Designing an antibody Fv against the winged helix-turn-helix protein DUF2582

The target is the winged helix-turn-helix protein DUF2582 from Fusobacteriota, possibly a single domain of it: MKYSFEMIGNNAGIIWKTLADKPKQSIVELEKETKLKRDEILLALGWLIKEDKLTYEKIGRGIKFYLK

The starting Fv, with each chain numbered sequentially, is: VH: QVQLVQSGGEVKKPGASVKVSCKASGYTSTGDLISWVRQAPGQGLEWMGWIYPAKGLTKYAQKVQGRVSMTIDTHTSTANMELRSLRSDDTAVYYCAKESLRPFFPSEELGEMVWGQGTTVTVSS VL: DVVMTQSPLSLPVTLGQPASISCRSSQSLNPRNGFAVLSWFQQRPGQSPRRLIYKVSNRASGVPDRFSGSGSGTDFTLKISRVEAEDVGVYYCMQTLFSPNTFGGGTKVEIK

Predicted structure:
Amino acid sequence: MKYSFEMIGNNAGIIWKTLADKPKQSIVELEKETKLKRDEILLALGWLIKEDKLTYEKIGRGIKFYLK
Amino acid sequence: QVQLVQSGGEVKKPGASVKVSCKASGYTSTGDLISWVRQAPGQGLEWMGWIYPAKGLTKYAQKVQGRVSMTIDTHTSTANMELRSLRSDDTAVYYCAKESLRPFFPSEELGEMVWGQGTTVTVSS
Amino acid sequence: DVVMTQSPLSLPVTLGQPASISCRSSQSLNPRNGFAVLSWFQQRPGQSPRRLIYKVSNRASGVPDRFSGSGSGTDFTLKISRVEAEDVGVYYCMQTLFSPNTFGGGTKVEIK
């Protein structure tokens, strides 16, 4: 399997640190900042949502993610 | 149970480069951050940067930006920090430290923090 | 960068008496998610640093209960309720909420 529990958790940690520095990020912006692939980012965001660490809002036509 | 063992001390001249290695033993995770911290004689701790091994993503402190390279060989579980164009004020003990990135356990900090023993780098004419 | 300012720089204490070390950050470390990422480290003479306190007030494993941390926002404190001989060393606060990670300048604790 391409995605292990450990890898998803570590990627979630890196997304968390990135959003601490730059709070309003789309998936495209997170791809640029972290070099993670889109599917890796989506899994990491799911992890952070499950841990109640993340929220999002619609800004213009896109969705931006914030730390809670 | 994780241990970080660093390479031995070095004496260098100004303008040279130094490469400090940091080998993890025991249980290791390929996704943990490796941070580098230095301490000049009689001074406090100064963060130099970190590397996220899974993607080779690095962040460097502004003071050393442009002169430092952090890499990892995942086959040998060895992180390397190279500092180029050495100056006398780069004389310090250099530490590696390993942090866990897993926020799954919110009662824990984002990293378990394990430190290497330190590597003394002396830059003198 | 977030500047971490410690006081005092030197803290001579009488054995058995309390000690208190202050750390102030240039930006609030009080995140919206309740996840404060301020740590305290002890560095004994000739040794690598070790973590005493994480997330402001949590003692790391094996750290005696005479060490306690408190604070919020920009102001944080490490207390030693009764200083023992093995507590000699330099103490650092560190924030990891913002990149780059930054340390305070250190507080040297000595027995007078």

All structures and binding effects described here are computed, and none is measured.

Q: What does heavy Y52F, in CDR-H2, do to the starting design?

A: It ranks far worse. Heavy Y52 lies against target N10 and I14 and hydrogen-bonds to both the side chain and backbone of target N11. Phenylalanine keeps the ring but lacks the hydroxyl, and the design has no reliable pose. The hydroxyl probably helps anchor the antibody on this helix.

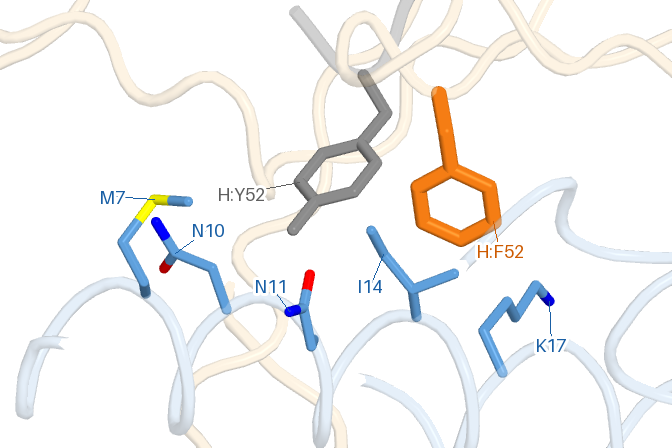
Heavy Y52F near target N10, N11 and I14, with the old side chain in gray, the new one in orange and target residues in blue. Only one of the repeated predictions is pictured each time, with dashes for its possible hydrogen bonds; the description keeps to bonds found in a majority of the models.

Q: How does heavy F104R, in CDR-H3, fare?

A: It underperforms badly in silico. Heavy F104 only grazes target E51, and although arginine could in principle pair with that glutamate, the complex cannot be modelled with confidence. So light a contact does not explain so large a loss.

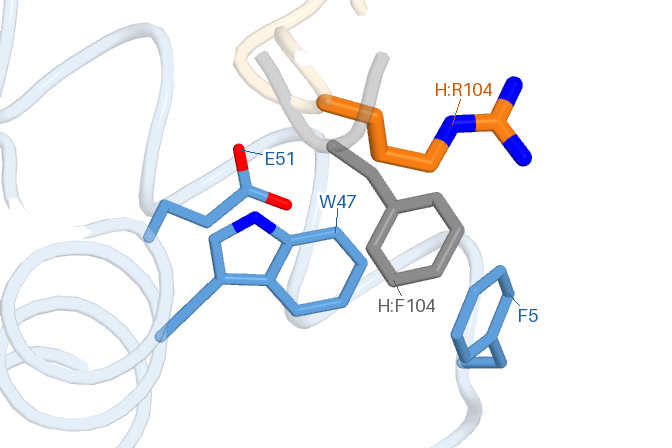
Heavy F104R with target F5, W47 and E51.

Q: And heavy F104V, at the same position?

A: It comes out behind in the prediction, though less severely than arginine. Valine is hydrophobic but short, and the pose is again uncertain. Together, these designs suggest that the position benefits from a large nonpolar side chain, perhaps to support the loop's shape.

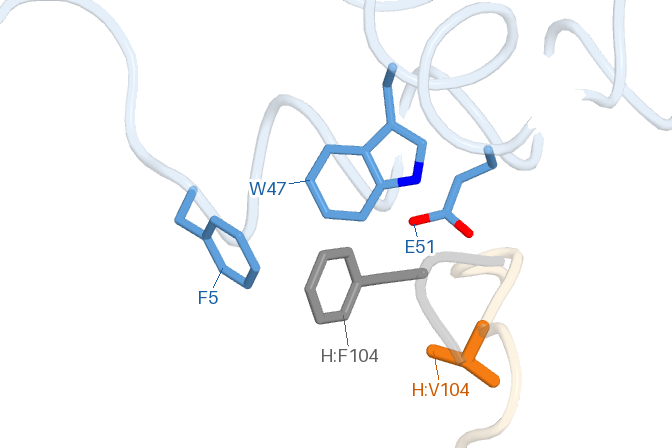
Heavy F104V with target F5, W47 and E51.

Q: What follows from heavy L110K, further along CDR-H3?

A: It is predicted to be tolerated, ranking about level with the parent sequence, and is not kept. Neither leucine nor lysine makes lasting contact with the target, which may be why a charge is accepted. Elsewhere, heavy R102 loses its hydrogen bond to target N10 at no evident cost.

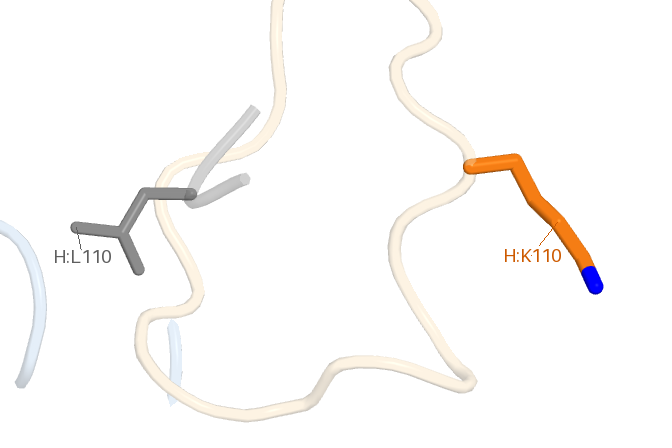
Heavy L110K, with the old binder laid onto the new pose and no target residue near enough to draw.

Q: What about heavy R102G in CDR-H3 together with light F98Y in CDR-L3?

A: The pair ranks worse. In the parent sequence, heavy R102 rests on target G9 and hydrogen-bonds to N10, while light F98 just brushes target A20 and D21. The new design has no dependable pose. Glycine removes a side chain and may loosen the loop, but its effect cannot be separated from that of the added tyrosine hydroxyl.

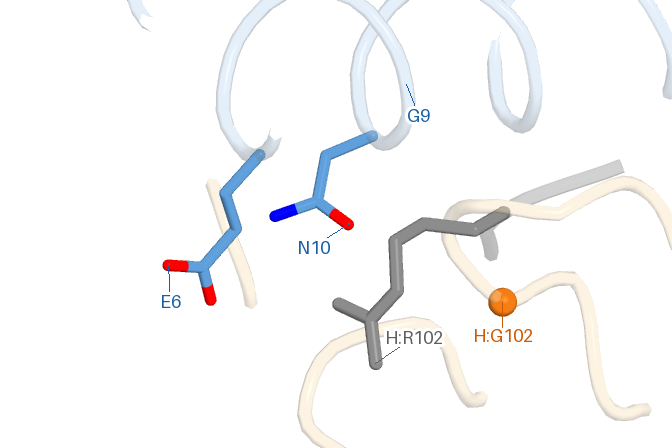
Heavy R102G with target E6, G9 and N10.

Q: How does heavy K55N, in CDR-H2, compare?

A: It outperforms the parent sequence in silico and takes its place. Heavy K55 leans on target L36 and forms a salt bridge with E40. Asparagine instead hydrogen-bonds to the backbone of target T34 and K35, where a helix gives way to a loop, and heavy F105 gains contact with target E51. A short amide that fits the backbone may be worth more here than a salt bridge on a long, flexible side chain.

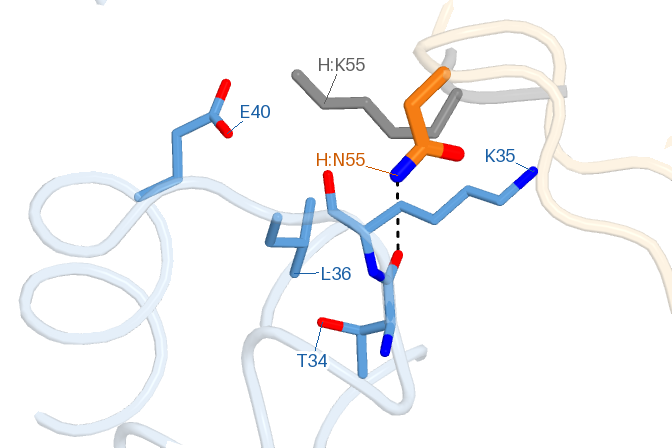
Heavy K55N with target T34, K35, L36 and E40.

Q: With heavy N55 in place, what does heavy Y52F/R102K do?

A: It is predicted to be highly damaging, and no trustworthy pose emerges. Heavy Y52 gives up the hydroxyl that can bond to target N11. Heavy R102, which meets target E6 and G9 and bonds to N10, becomes a lysine with the same charge but fewer hydrogen-bonding options. Y52F alone fares similarly in the starting design, so it could account for the loss, leaving R102K unjudged.

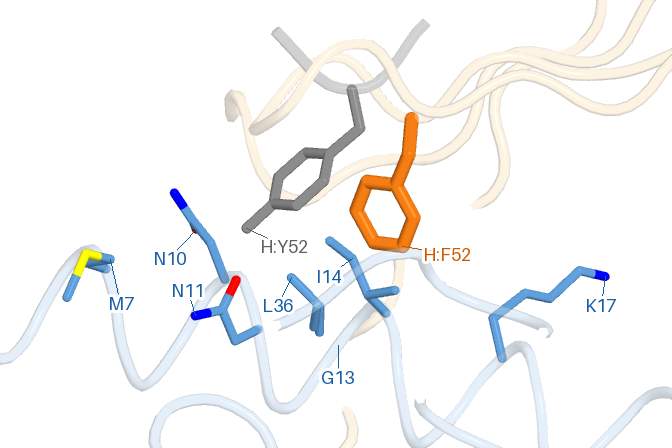
Heavy Y52F with target residues including N10, N11 and I14.

Q: What is the effect of heavy W50Y/L101I, in CDR-H2 and CDR-H3?

A: The design falls far behind in the prediction. Heavy W50 covers target I14, whereas the smaller tyrosine only skims target K17. Heavy L101 spans target N10, I14 and K17, while isoleucine sits against G13 and I14. Heavy K59 gains a salt bridge with target E33, but light F35 and V37 lose their contacts with target K53 and W16, respectively. The fit around this helix seems sensitive to shape, though either substitution could be responsible.

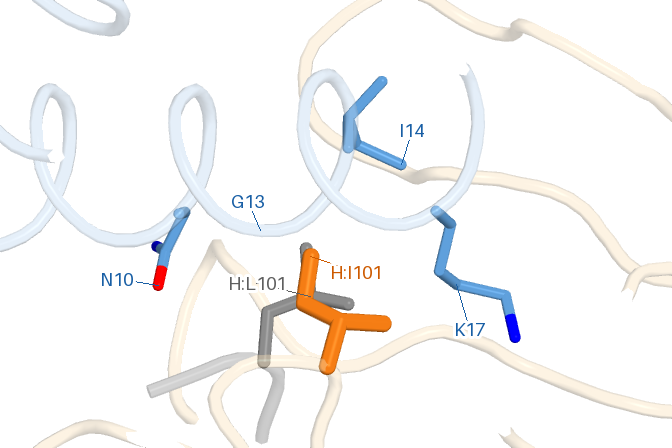
Heavy L101I with target N10, G13, I14 and K17.

Q: What happens with heavy Y52A?

A: It is predicted to destabilize the complex greatly. Alanine loses the bond to target N11 and the contact with N10, and hardly reaches I14. The pose shifts, parting heavy W50, L101 and R102 from target I14, N10 and E6, respectively. New contacts, including heavy T30 with target N10 and heavy K59 with target E33, apparently cannot compensate.

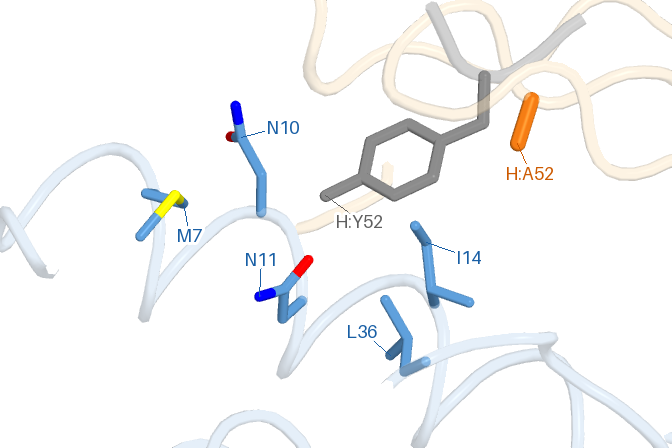
Heavy Y52A with target residues including N10, N11 and I14.

Q: And with heavy Y52H?

A: It ranks far below the parent sequence, and its placement on the target is uncertain. Histidine is aromatic and can form hydrogen bonds, but it is shorter than tyrosine. The results for phenylalanine, alanine and histidine suggest that the site needs both a ring against target I14 and a polar tip long enough to reach N11.

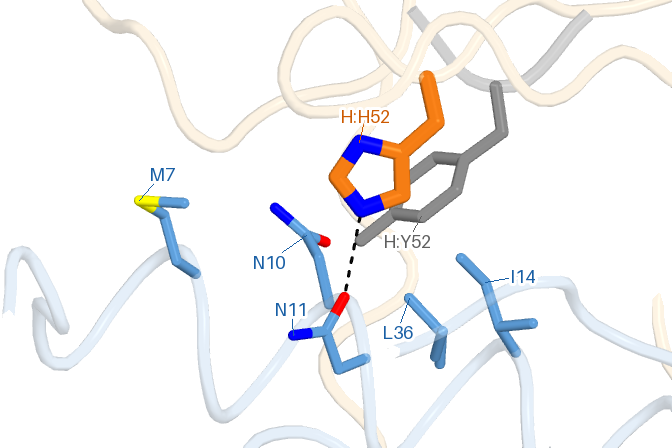
Heavy Y52H with target residues including N10, N11 and I14.

Q: How does heavy L57K, in CDR-H2, turn out?

A: It underperforms by a wide margin in silico. Heavy L57 nestles against target T34 and K35, and with lysine there is no convincing pose. A plausible reading is that a compact nonpolar contact is replaced by a positive charge next to the target's own lysine.

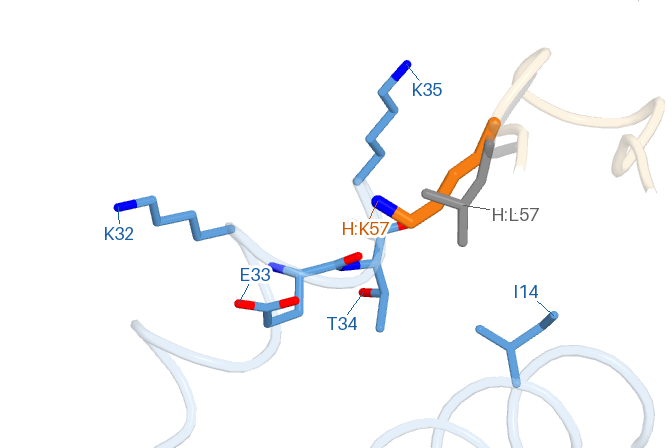
Heavy L57K laid onto the earlier design's pose, with target residues including E33, T34 and K35.

Q: What does heavy D32S, in CDR-H1, change?

A: The ranking is essentially unchanged, and the parent sequence stays. Aspartate and serine both make only glancing contact with target N10, so the charge seems dispensable. Other contacts reshuffle with no net benefit, such as heavy F104 replacing F105 against target E51.

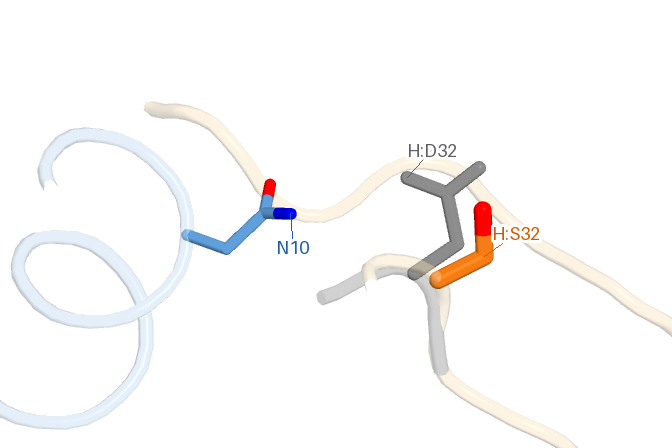
Heavy D32S with target N10.

Q: What comes of heavy G31F/P103I, in CDR-H1 and CDR-H3?

A: The pair is predicted to be advantageous and is carried forward. Heavy G31 scarcely meets target N10, whereas phenylalanine lies across target E6, M7 and N10 and bonds to N10 through its backbone. Heavy position 103 has no consistent target contact with either residue. Heavy W50, L57 and S100 gain contacts with target K17, I14 and N10, respectively, while heavy L101 leaves K17. The ring's extra coverage is a plausible cause, but isoleucine may also reshape CDR-H3, and neither is tested alone.

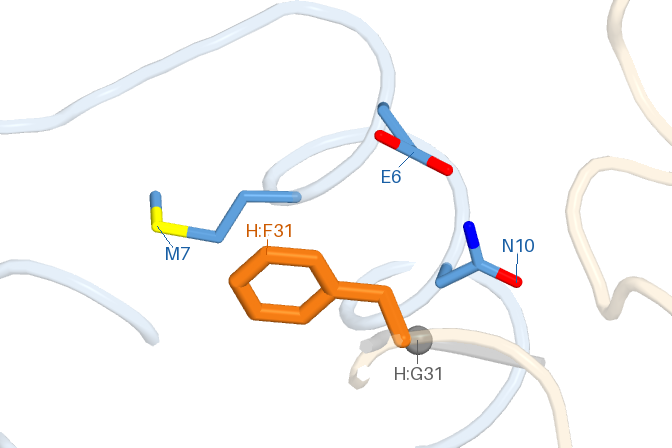
Heavy G31F with target E6, M7 and N10.

Q: How does light V37L/S99T, in CDR-L1 and CDR-L3, perform?

A: It comes out ahead in the prediction and becomes the parent sequence. Leucine, like valine, sits against target W16, and threonine keeps serine's side-chain and backbone hydrogen bonds to target D21. Heavy L101 regains target K17 from heavy W50, and heavy F105 replaces R102 at target G9. Slightly bulkier side chains may fit more snugly, but the contacts do not reveal why the pair helps or which substitution matters.

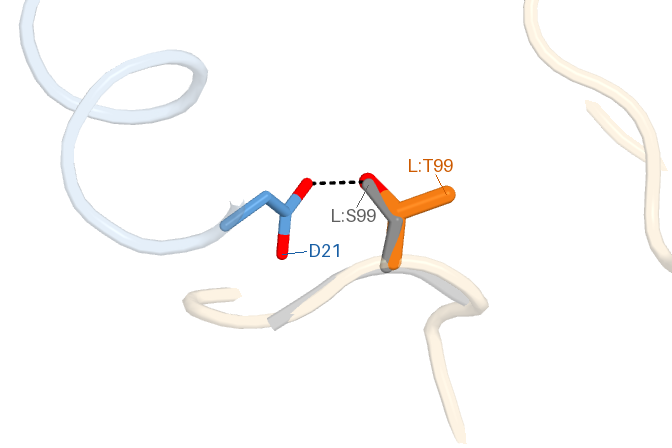
Light S99T with target D21.

Q: What does heavy A54Y, in CDR-H2, do?

A: It ranks better and is kept. Alanine has no steady contact with the target, while tyrosine reaches target M7, L36 and E40 and hydrogen-bonds to E40. The ring likely covers a nonpolar patch while its hydroxyl engages the glutamate that heavy K55 pairs with in the starting design. Light N33 also gains a hydrogen bond to target D52.

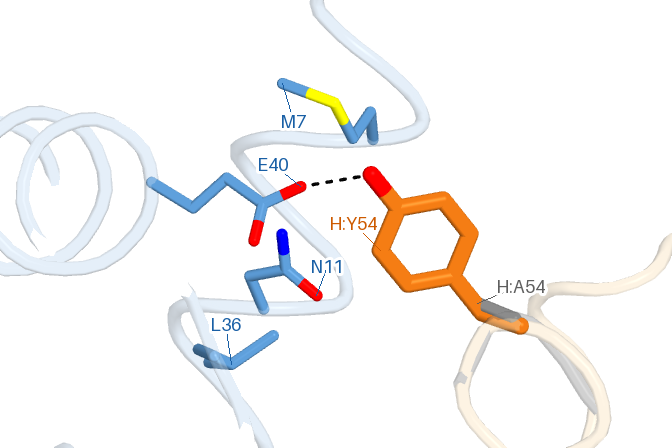
Heavy A54Y with target M7, N11, L36 and E40.

The best design overall carries heavy G31F/A54Y/K55N/P103I and light V37L/S99T, and ranks far better than the start, with a confidently predicted interface: VH: QVQLVQSGGEVKKPGASVKVSCKASGYTSTFDLISWVRQAPGQGLEWMGWIYPYNGLTKYAQKVQGRVSMTIDTHTSTANMELRSLRSDDTAVYYCAKESLRIFFPSEELGEMVWGQGTTVTVSS VL: DVVMTQSPLSLPVTLGQPASISCRSSQSLNPRNGFALLSWFQQRPGQSPRRLIYKVSNRASGVPDRFSGSGSGTDFTLKISRVEAEDVGVYYCMQTLFTPNTFGGGTKVEIK

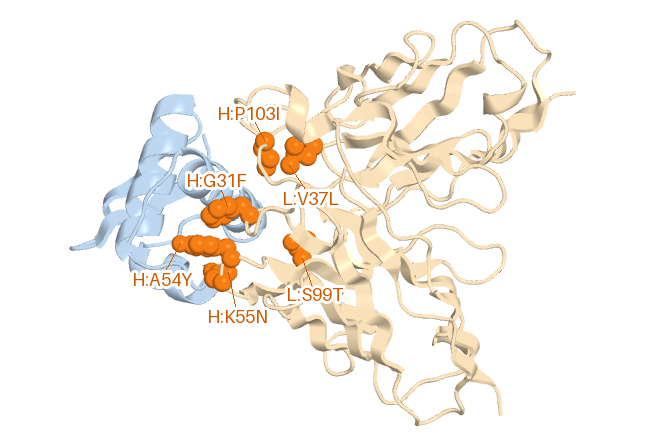
The whole final complex, with the target in pale blue, the binder in pale orange and side chains that differ from the start as orange spheres.

The predictions favor a binder that grips the target helix bearing N10, N11 and I14. Tyrosine at heavy 52 is the clearest requirement, flanked in the best design by heavy W50 and L101 on target I14 and heavy F31 over target E6, M7 and N10. Toward target T34 through E40, they favor tyrosine at heavy 54, a short amide at heavy 55 and leucine at heavy 57. Heavy F104 is best left large and nonpolar, and ends up against target W16, L48, E51 and K53. The favored light chain offers nonpolar F35, L37 and L97 to target W16, and a small hydroxyl side chain at position 99 to target D21.

The predictions disfavor phenylalanine, histidine or alanine at heavy 52, lysine at heavy 57, arginine or valine at heavy 104, and the combinations heavy W50Y/L101I and heavy R102G with light F98Y. Heavy 32 and 110, which have little or no contact with the target, tolerate the substitutions tried but gain nothing from them.